# Mutating a minibinder against a pyridoxamine 5'-phosphate oxidase family protein

The target was a pyridoxamine 5'-phosphate oxidase family protein from Labedella, possibly a single domain of it, and the starting design was a 63-residue minibinder.

Target sequence: MSIDRVAATTAPTSPIGAPAAAMGRHRTGRAELFLTWIDPIITGSLVTPSGLALGNAGRRTARSVVVDVPNGPQIAVDRLRRNGRIVVASLQEPGSVAAVVAVGTVFVDWTDHHGQNRSAWLRVPPLPSRFRANA

Starting design: MSEDFEERYRLIVPKPEFERAKAELRRLTLELIAEGYEVDVEAENDPSAKAGTIDIVIRRHAR

In silico complex, binder last:
Amino acid sequence: MSIDRVAATTAPTSPIGAPAAAMGRHRTGRAELFLTWIDPIITGSLVTPSGLALGNAGRRTARSVVVDVPNGPQIAVDRLRRNGRIVVASLQEPGSVAAVVAVGTVFVDWTDHHGQNRSAWLRVPPLPSRFRANA
Amino acid sequence: MSEDFEERYRLIVPKPEFERAKAELRRLTLELIAEGYEVDVEAENDPSAKAGTIDIVIRRHAR
């Protein structure tokens, strides 16, 4: 085994990040950032492109959001509100989706509503089959 | 036999070293992902604090 620390799977039983993030998103209020694949959204005449998006499932806005995709563009927005979405890899941009899938992770920095600097390194979810065969 | 793997770390990093530690962990994360691991990191660095916190979860599921 290349990692002798495999026995460290018995280290702290509580997931340091995951349960804290889940608990932190309920009543105390915080941004809860996640990645998801989105289809085009048409509302009247507005069309949101399909691709990989960064969303916020929490009750608080994330500010000064910077998304870094290795070998891809850096994306910055002033805020990502609750239920907001930012397309970080558009199917309309050649090679954009392939780049994020190849890396498998996206690095996100933001400032929370208390002014604390936050970072999360988010795993790219599996590419849906509808984007492989039919997209 | 379970091939599942999970390891969790919490690092307390003095503020002057915080960004360098993040950069080094970012490189390690990319290497781990290339080896088939899932890595989740949450970092918090209060501008007024003397140290920041980096929480790391490393997982691998059998495939």

The design lay with its second strand alongside a target strand. Backbone hydrogen bonds paired binder Val41, Ala43 and Asn45 with target Trp121, Ser119 and Asn117, respectively. From the same binder strand, Glu38 formed a salt bridge with target Arg123, and Glu44 with target Arg118. Just before the strand, binder Tyr37 rested against target Ile3.

The binder's first helix covered the neighboring surface. Its Leu25, Arg26 and Thr29 lay against target Trp121, and its Arg26 and Leu30 against target Phe107. Binder Arg26 also paired with target Asp68, while binder Lys22 paired with target Asp109 and hydrogen-bonded to target Ser119.

All structures and binding outcomes here were computed, and none was measured. Each round made one binder mutation in the parent, meaning the best design up to that point.

## Round 1: Tyr9His

For the Tyr9His variant, binding was expected to be on par with the parent's. Tyr9, in the binder's first strand, had only grazed target Ile16. The smaller, more polar histidine made no lasting contact, and the binder shifted position. The tyrosine's glancing touch seemed to be worth little, and the starting design remained the parent.

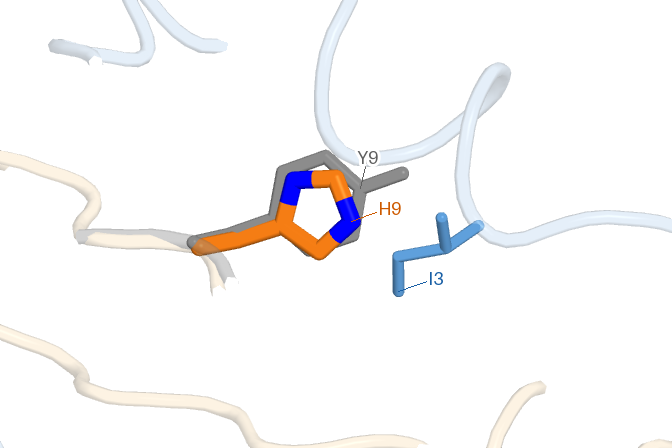
Tyr9His near target Ile3, with the old binder laid onto the new pose, the old side chain in gray, the new one in orange and target residues in blue. Here and below, any dashes link polar atoms that lie close in one sampled model; the description keeps to bonds found in a majority of the models.

## Round 2: Phe5Lys

The Phe5Lys form was predicted to grip the target as tightly as the parent. Neither the aromatic ring nor the charged lysine engaged the target steadily from this first-strand position, which probably explains the tolerance. The pose moved and binder Pro47 came to rest against target Gln116, with no net benefit. The mutation was not kept.

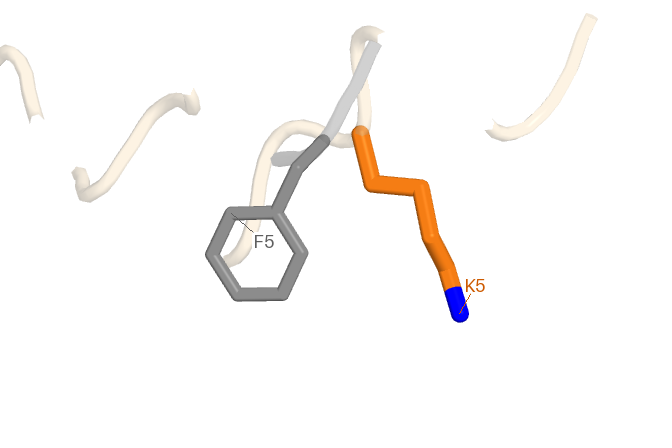
Phe5Lys, with the old binder laid onto the new pose and no target residue close enough to draw.

## Round 3: Asp46Glu

Asp46Glu was predicted to preserve the parent's affinity. In the loop after the binder's second strand, Asp46 had just brushed target Gln116. Glutamate, with the same charge and an extra methylene, settled against it, and binder Glu35 also met target Met1. These added contacts brought no clear gain, so the parent stayed.

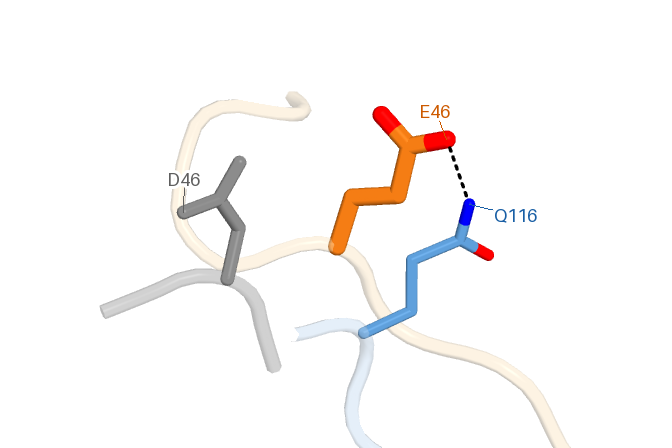
Asp46Glu beside target Gln116.

## Round 4: Glu42Asp

With Glu42Asp, the modelled binder performed like the parent. Glu42, in the pairing strand, had lightly touched target Ser119. The shorter aspartate formed a salt bridge with target Arg118, but binder Glu44 lost its own bridge to that arginine, so one acid apparently just replaced another. Binder Leu11 also gained contact with target Thr10. The mutation was set aside.

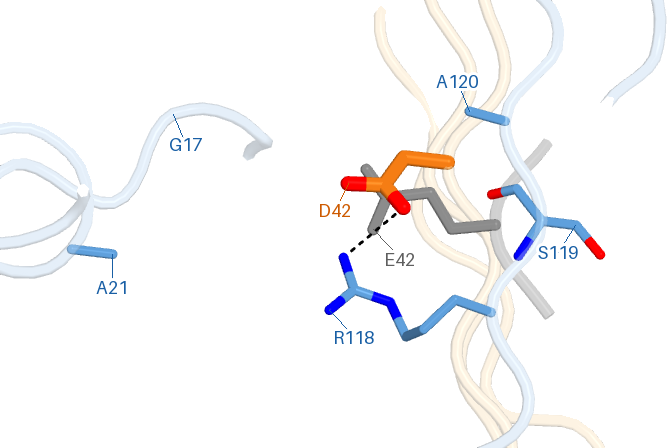
Glu42Asp with nearby target residues, including Arg118, Ser119 and Ala120.

## Round 5: Leu25Ala

Leu25Ala weakened predicted binding. Leu25 had extended from the binder's helix onto target Trp121, and with alanine there the binder could not be placed reliably on the target. A methyl group covers much less of an indole ring than leucine does, so lost hydrophobic packing was a likely cause. Leucine was retained.

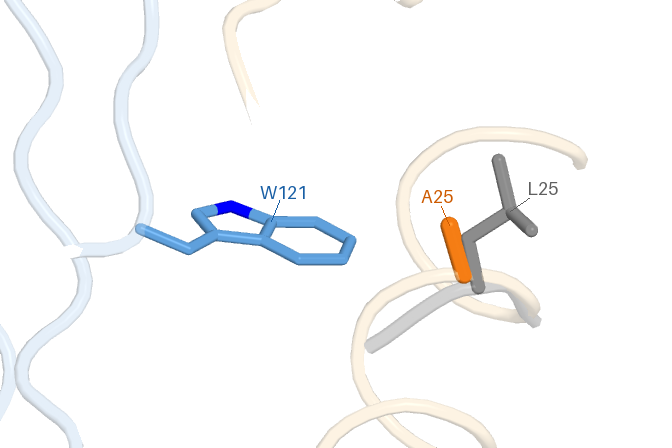
Leu25Ala and target Trp121, with the variant laid onto the earlier design's pose.

## Round 6: Ala43Val

We would expect the Ala43Val variant to bind more weakly than the parent. Binder Ala43 had paired with target Ser119 through its backbone, whereas the variant gave no trustworthy bound arrangement. Valine has the same backbone groups and usually suits strands, so its extra bulk may have been the obstacle. Alanine stayed.

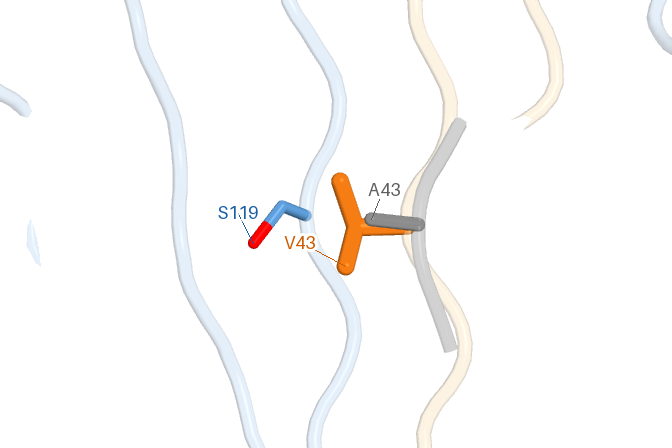
Ala43Val and target Ser119, with the variant laid onto the earlier design's pose.

## Round 7: Glu6Thr

In the model, the Glu6Thr form held the target about as tightly as the parent. Neither residue made a persistent target contact from the binder's first strand, although the pose shifted. The negative charge here appeared dispensable, and the mutation was not carried forward.

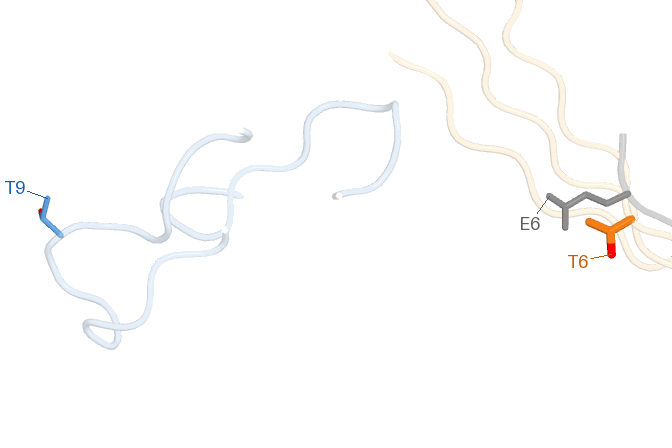
Glu6Thr near target Thr9.

## Round 8: Glu6Asn

Compared with the parent, Glu6Asn was predicted to maintain affinity. The neutral amide, like the acid it replaced, had no steady partner on the target. Elsewhere, target Gln116 gained packing from binder Pro47 and lost it from binder Glu44, perhaps an even trade. The parent was unchanged.

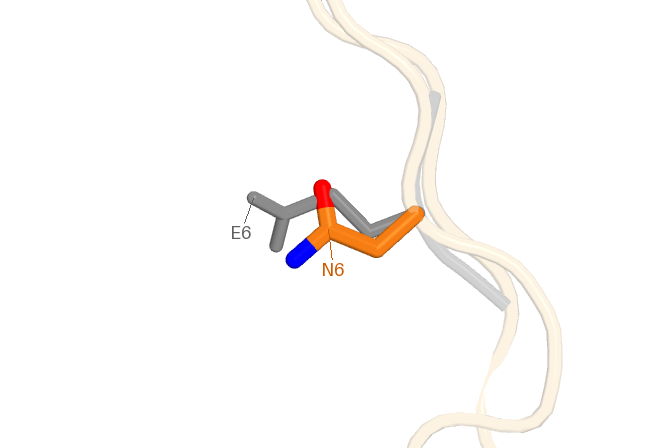
Glu6Asn, with the old binder laid onto the new pose and no target residue within drawing range.

## Round 9: Tyr37Phe

The Tyr37Phe binder matched the parent in predicted binding. Removing the hydroxyl from this loop residue shifted the pose, and the ring no longer rested steadily on target Ile3. Since the loss cost nothing evident, that contact was probably peripheral. The design kept its tyrosine.

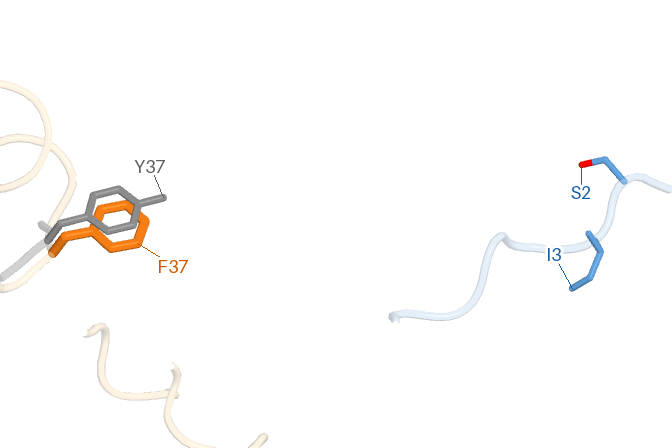
Tyr37Phe near target Ser2 and Ile3.

## Round 10: Phe5Leu

Phe5Leu left computed binding essentially unchanged. The pose moved, but leucine found no more lasting contact than phenylalanine had. Aromatic, aliphatic and charged side chains had now fared alike at binder position 5, suggesting that the target asked little of it. The starting design was still the parent.

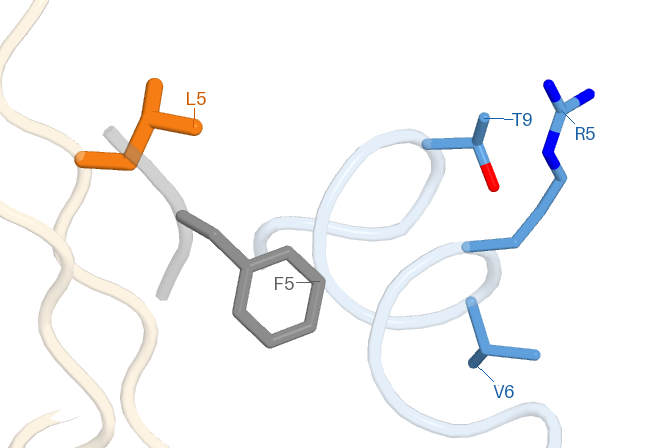
Phe5Leu near target Arg5, Val6 and Thr9.

## Round 11: Arg26Lys

For Arg26Lys, the expected binding was far stronger than the parent's. Like arginine before it, lysine reached from the binder's helix to form a salt bridge with target Asp68 while lying against target Phe107 and Trp121.

The partners were the same, so they alone could not explain the gain. One possibility is that lysine's slim chain and compact amino group fitted between the rings and the acid better than a broad guanidinium group. This variant became the parent.

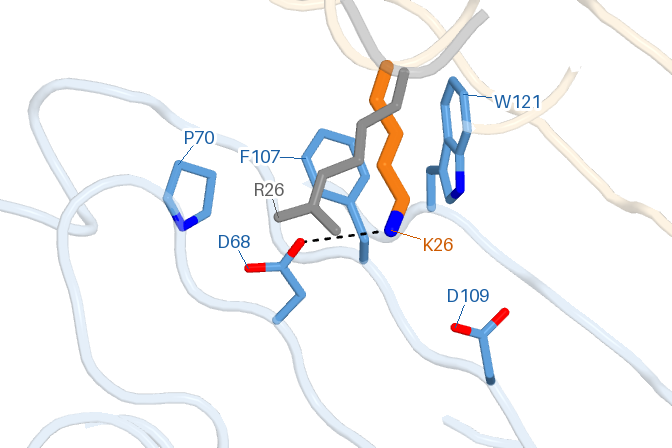
Arg26Lys among target Asp68, Pro70, Phe107, Asp109 and Trp121.

## Round 12: Pro16Glu

The Pro16Glu form was predicted to grip the target more tightly than the parent. Neither residue at this position, early in the binder's first helix, touched the target consistently, so contacts did not account for the result. An indirect effect on the helix was conceivable. The mutation joined Arg26Lys in the new parent.

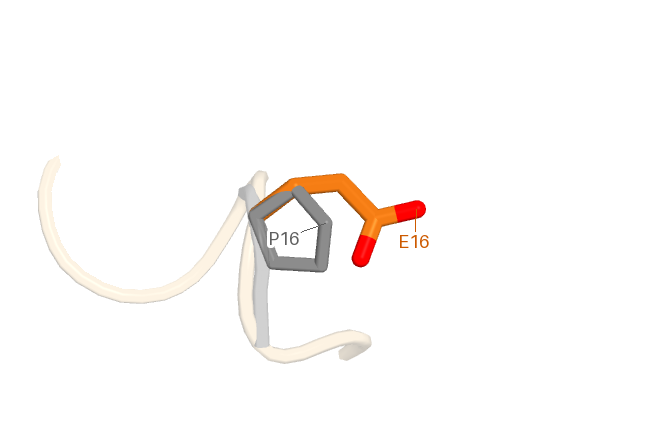
Pro16Glu, with the old binder laid onto the new pose and no target residue near enough to show.

## Round 13: Glu24Asp

Glu24Asp was predicted to leave affinity at the parent's level. It shortened an acidic side chain in the binder's helix that had no regular target contact before or after. The pose shifted, but side-chain length seemed unimportant here, and the mutation was dropped.

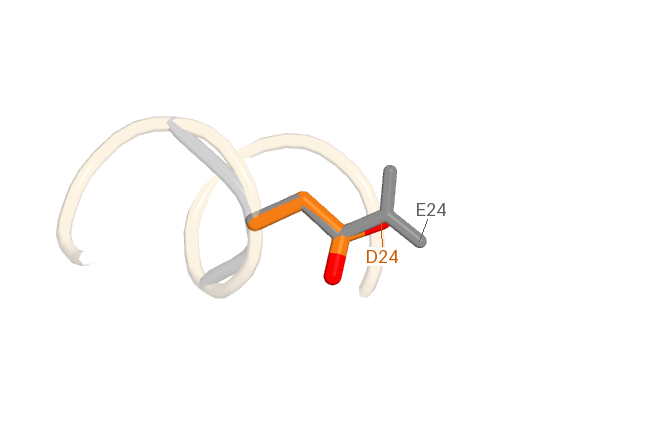
Glu24Asp, with the old binder laid onto the new pose and no target residue close enough to appear.

## Round 14: Ala43Gln

With Ala43Gln, the binder fell far short of the parent in predicted binding. Where alanine had supported backbone pairing with target Ser119, glutamine left no dependable pose. A branched hydrophobic residue and a longer polar one had both fared poorly here, which suggested a limit on size rather than polarity. Alanine was again retained.

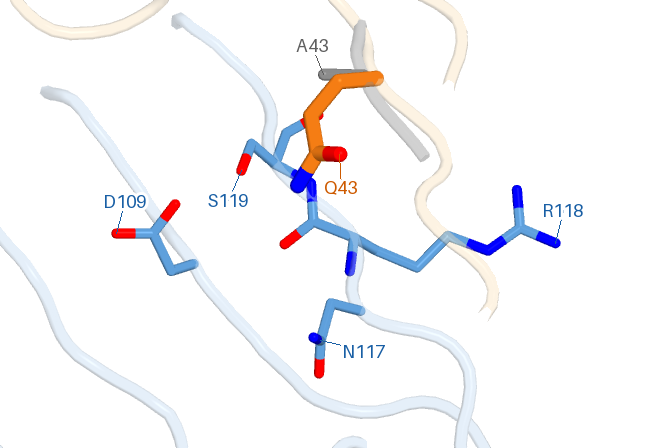
Ala43Gln with target Asp109, Asn117, Arg118 and Ser119, the variant laid onto the earlier design's pose.

## Round 15: Asp40Arg

Asp40Arg greatly weakened modelled binding. Asp40, in the binder's pairing strand, had made slight contact with target Trp121 and Arg123, and arginine kept only the touch on the tryptophan. Reversing the charge near target Arg123 probably turned attraction into repulsion, since charges interact even without close packing. The parent kept its aspartate.

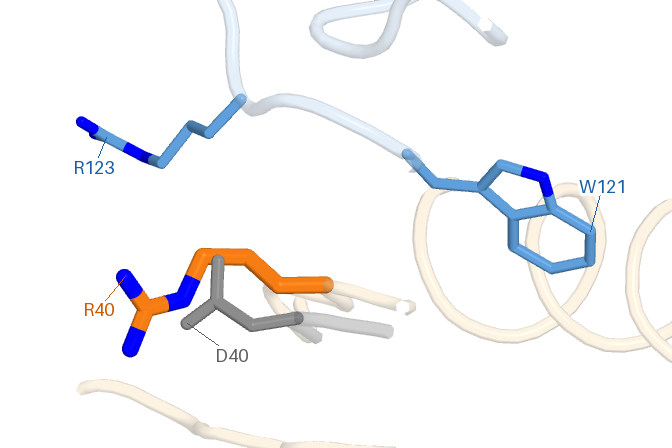
Asp40Arg beside target Trp121 and Arg123.

## Round 16: Lys26Tyr

The Lys26Tyr variant was expected to bind far more weakly than the parent. Tyrosine still lay against target Phe107 and Trp121, but offered target Asp68 a neutral hydrogen bond in place of a salt bridge. Lost charge and added bulk may both have contributed. Binder Tyr9, Glu24 and Leu28 gained contacts with target Val6, Thr9 and Arg5, respectively, without making up the loss. Lysine stayed.

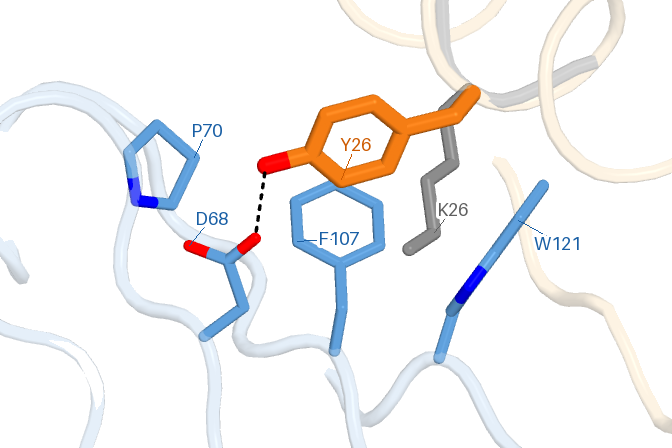
Lys26Tyr among target Asp68, Pro70, Phe107 and Trp121, with the old binder laid onto the new pose.

## Round 17: Asn45Gln

The Asn45Gln form gripped the target more tightly than the parent in the prediction. At the end of the binder's pairing strand, glutamine preserved the backbone bond to target Asn117 and added further hydrogen bonding to that residue. Its extra methylene plausibly brought the amide within reach. The pose also shifted, and binder Leu32 lost contact with target Met1. This variant became the parent.

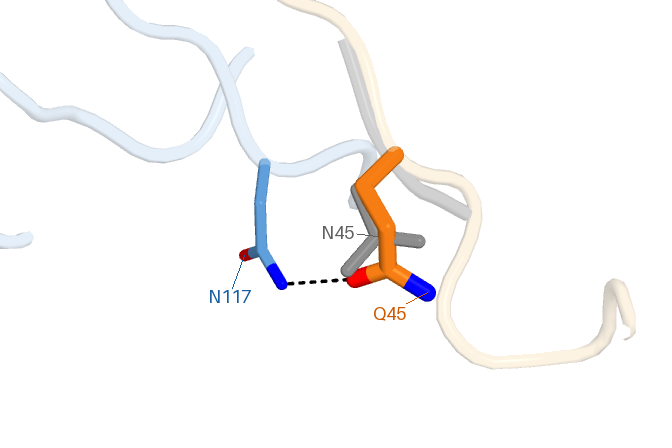
Asn45Gln beside target Asn117, with the old binder laid onto the new pose.

## Round 18: Lys26Arg

Relative to the parent, Lys26Arg was predicted to reduce affinity. In a shifted pose, the restored arginine kept lysine's contacts with target Asp68, Phe107 and Trp121 and added a salt bridge to target Asp109. That extra pairing did not help overall, consistent with a site that suited the slimmer cation. The reversion was not kept.

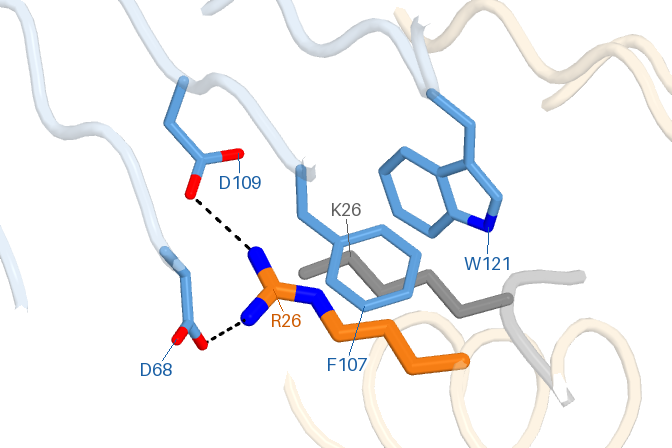
Lys26Arg among target Asp68, Phe107, Asp109 and Trp121.

## The final design

The best design overall carried Pro16Glu, Arg26Lys and Asn45Gln, and its predicted binding was far stronger than the starting design's.

Final sequence: MSEDFEERYRLIVPKEEFERAKAELKRLTLELIAEGYEVDVEAEQDPSAKAGTIDIVIRRHAR

Its interface was modelled with confidence and retained the strand pairing and the helix's cover over the aromatic patch. Binder Asp40 now formed a salt bridge with target Arg123, although binder Arg59 placed a like charge nearby. At the margins, binder Ile33 met target Thr105, binder Asp46 met target Gln116, and binder Glu17 and Arg20 lay against target Met1.

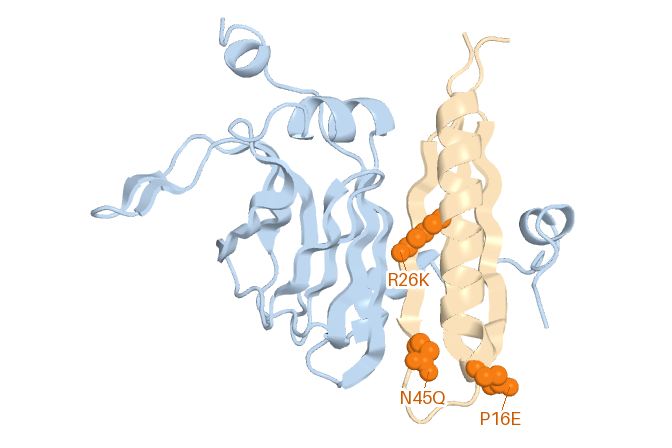
The whole final complex, with the target in pale blue, the binder in pale orange and side chains that differ from the start as orange spheres.

## What this target wants from a binder

The predictions favored a binder strand paired with target Asn117, Ser119 and Trp121, with small alanine at binder position 43 and glutamine at 45. Acids at binder positions 38, 40 and 44 complemented target Arg123 and Arg118.

On the binder's helix, they favored leucine at 25 against target Trp121 and, most clearly, lysine at 26 lying across target Phe107 and Trp121 to reach target Asp68. Binder Lys22, Thr29 and Leu30 completed this face, though they were never varied. Glutamate at binder position 16 also helped, for reasons the contacts did not reveal.

The changes to avoid, by these predictions, were shrinking binder Leu25, enlarging Ala43, placing a positive charge at 40, and putting broader arginine or uncharged tyrosine at 26. Mutations at binder positions 5, 6, 9, 24, 37, 42 and 46 made little difference, and extra contacts alone were a poor guide to predicted binding.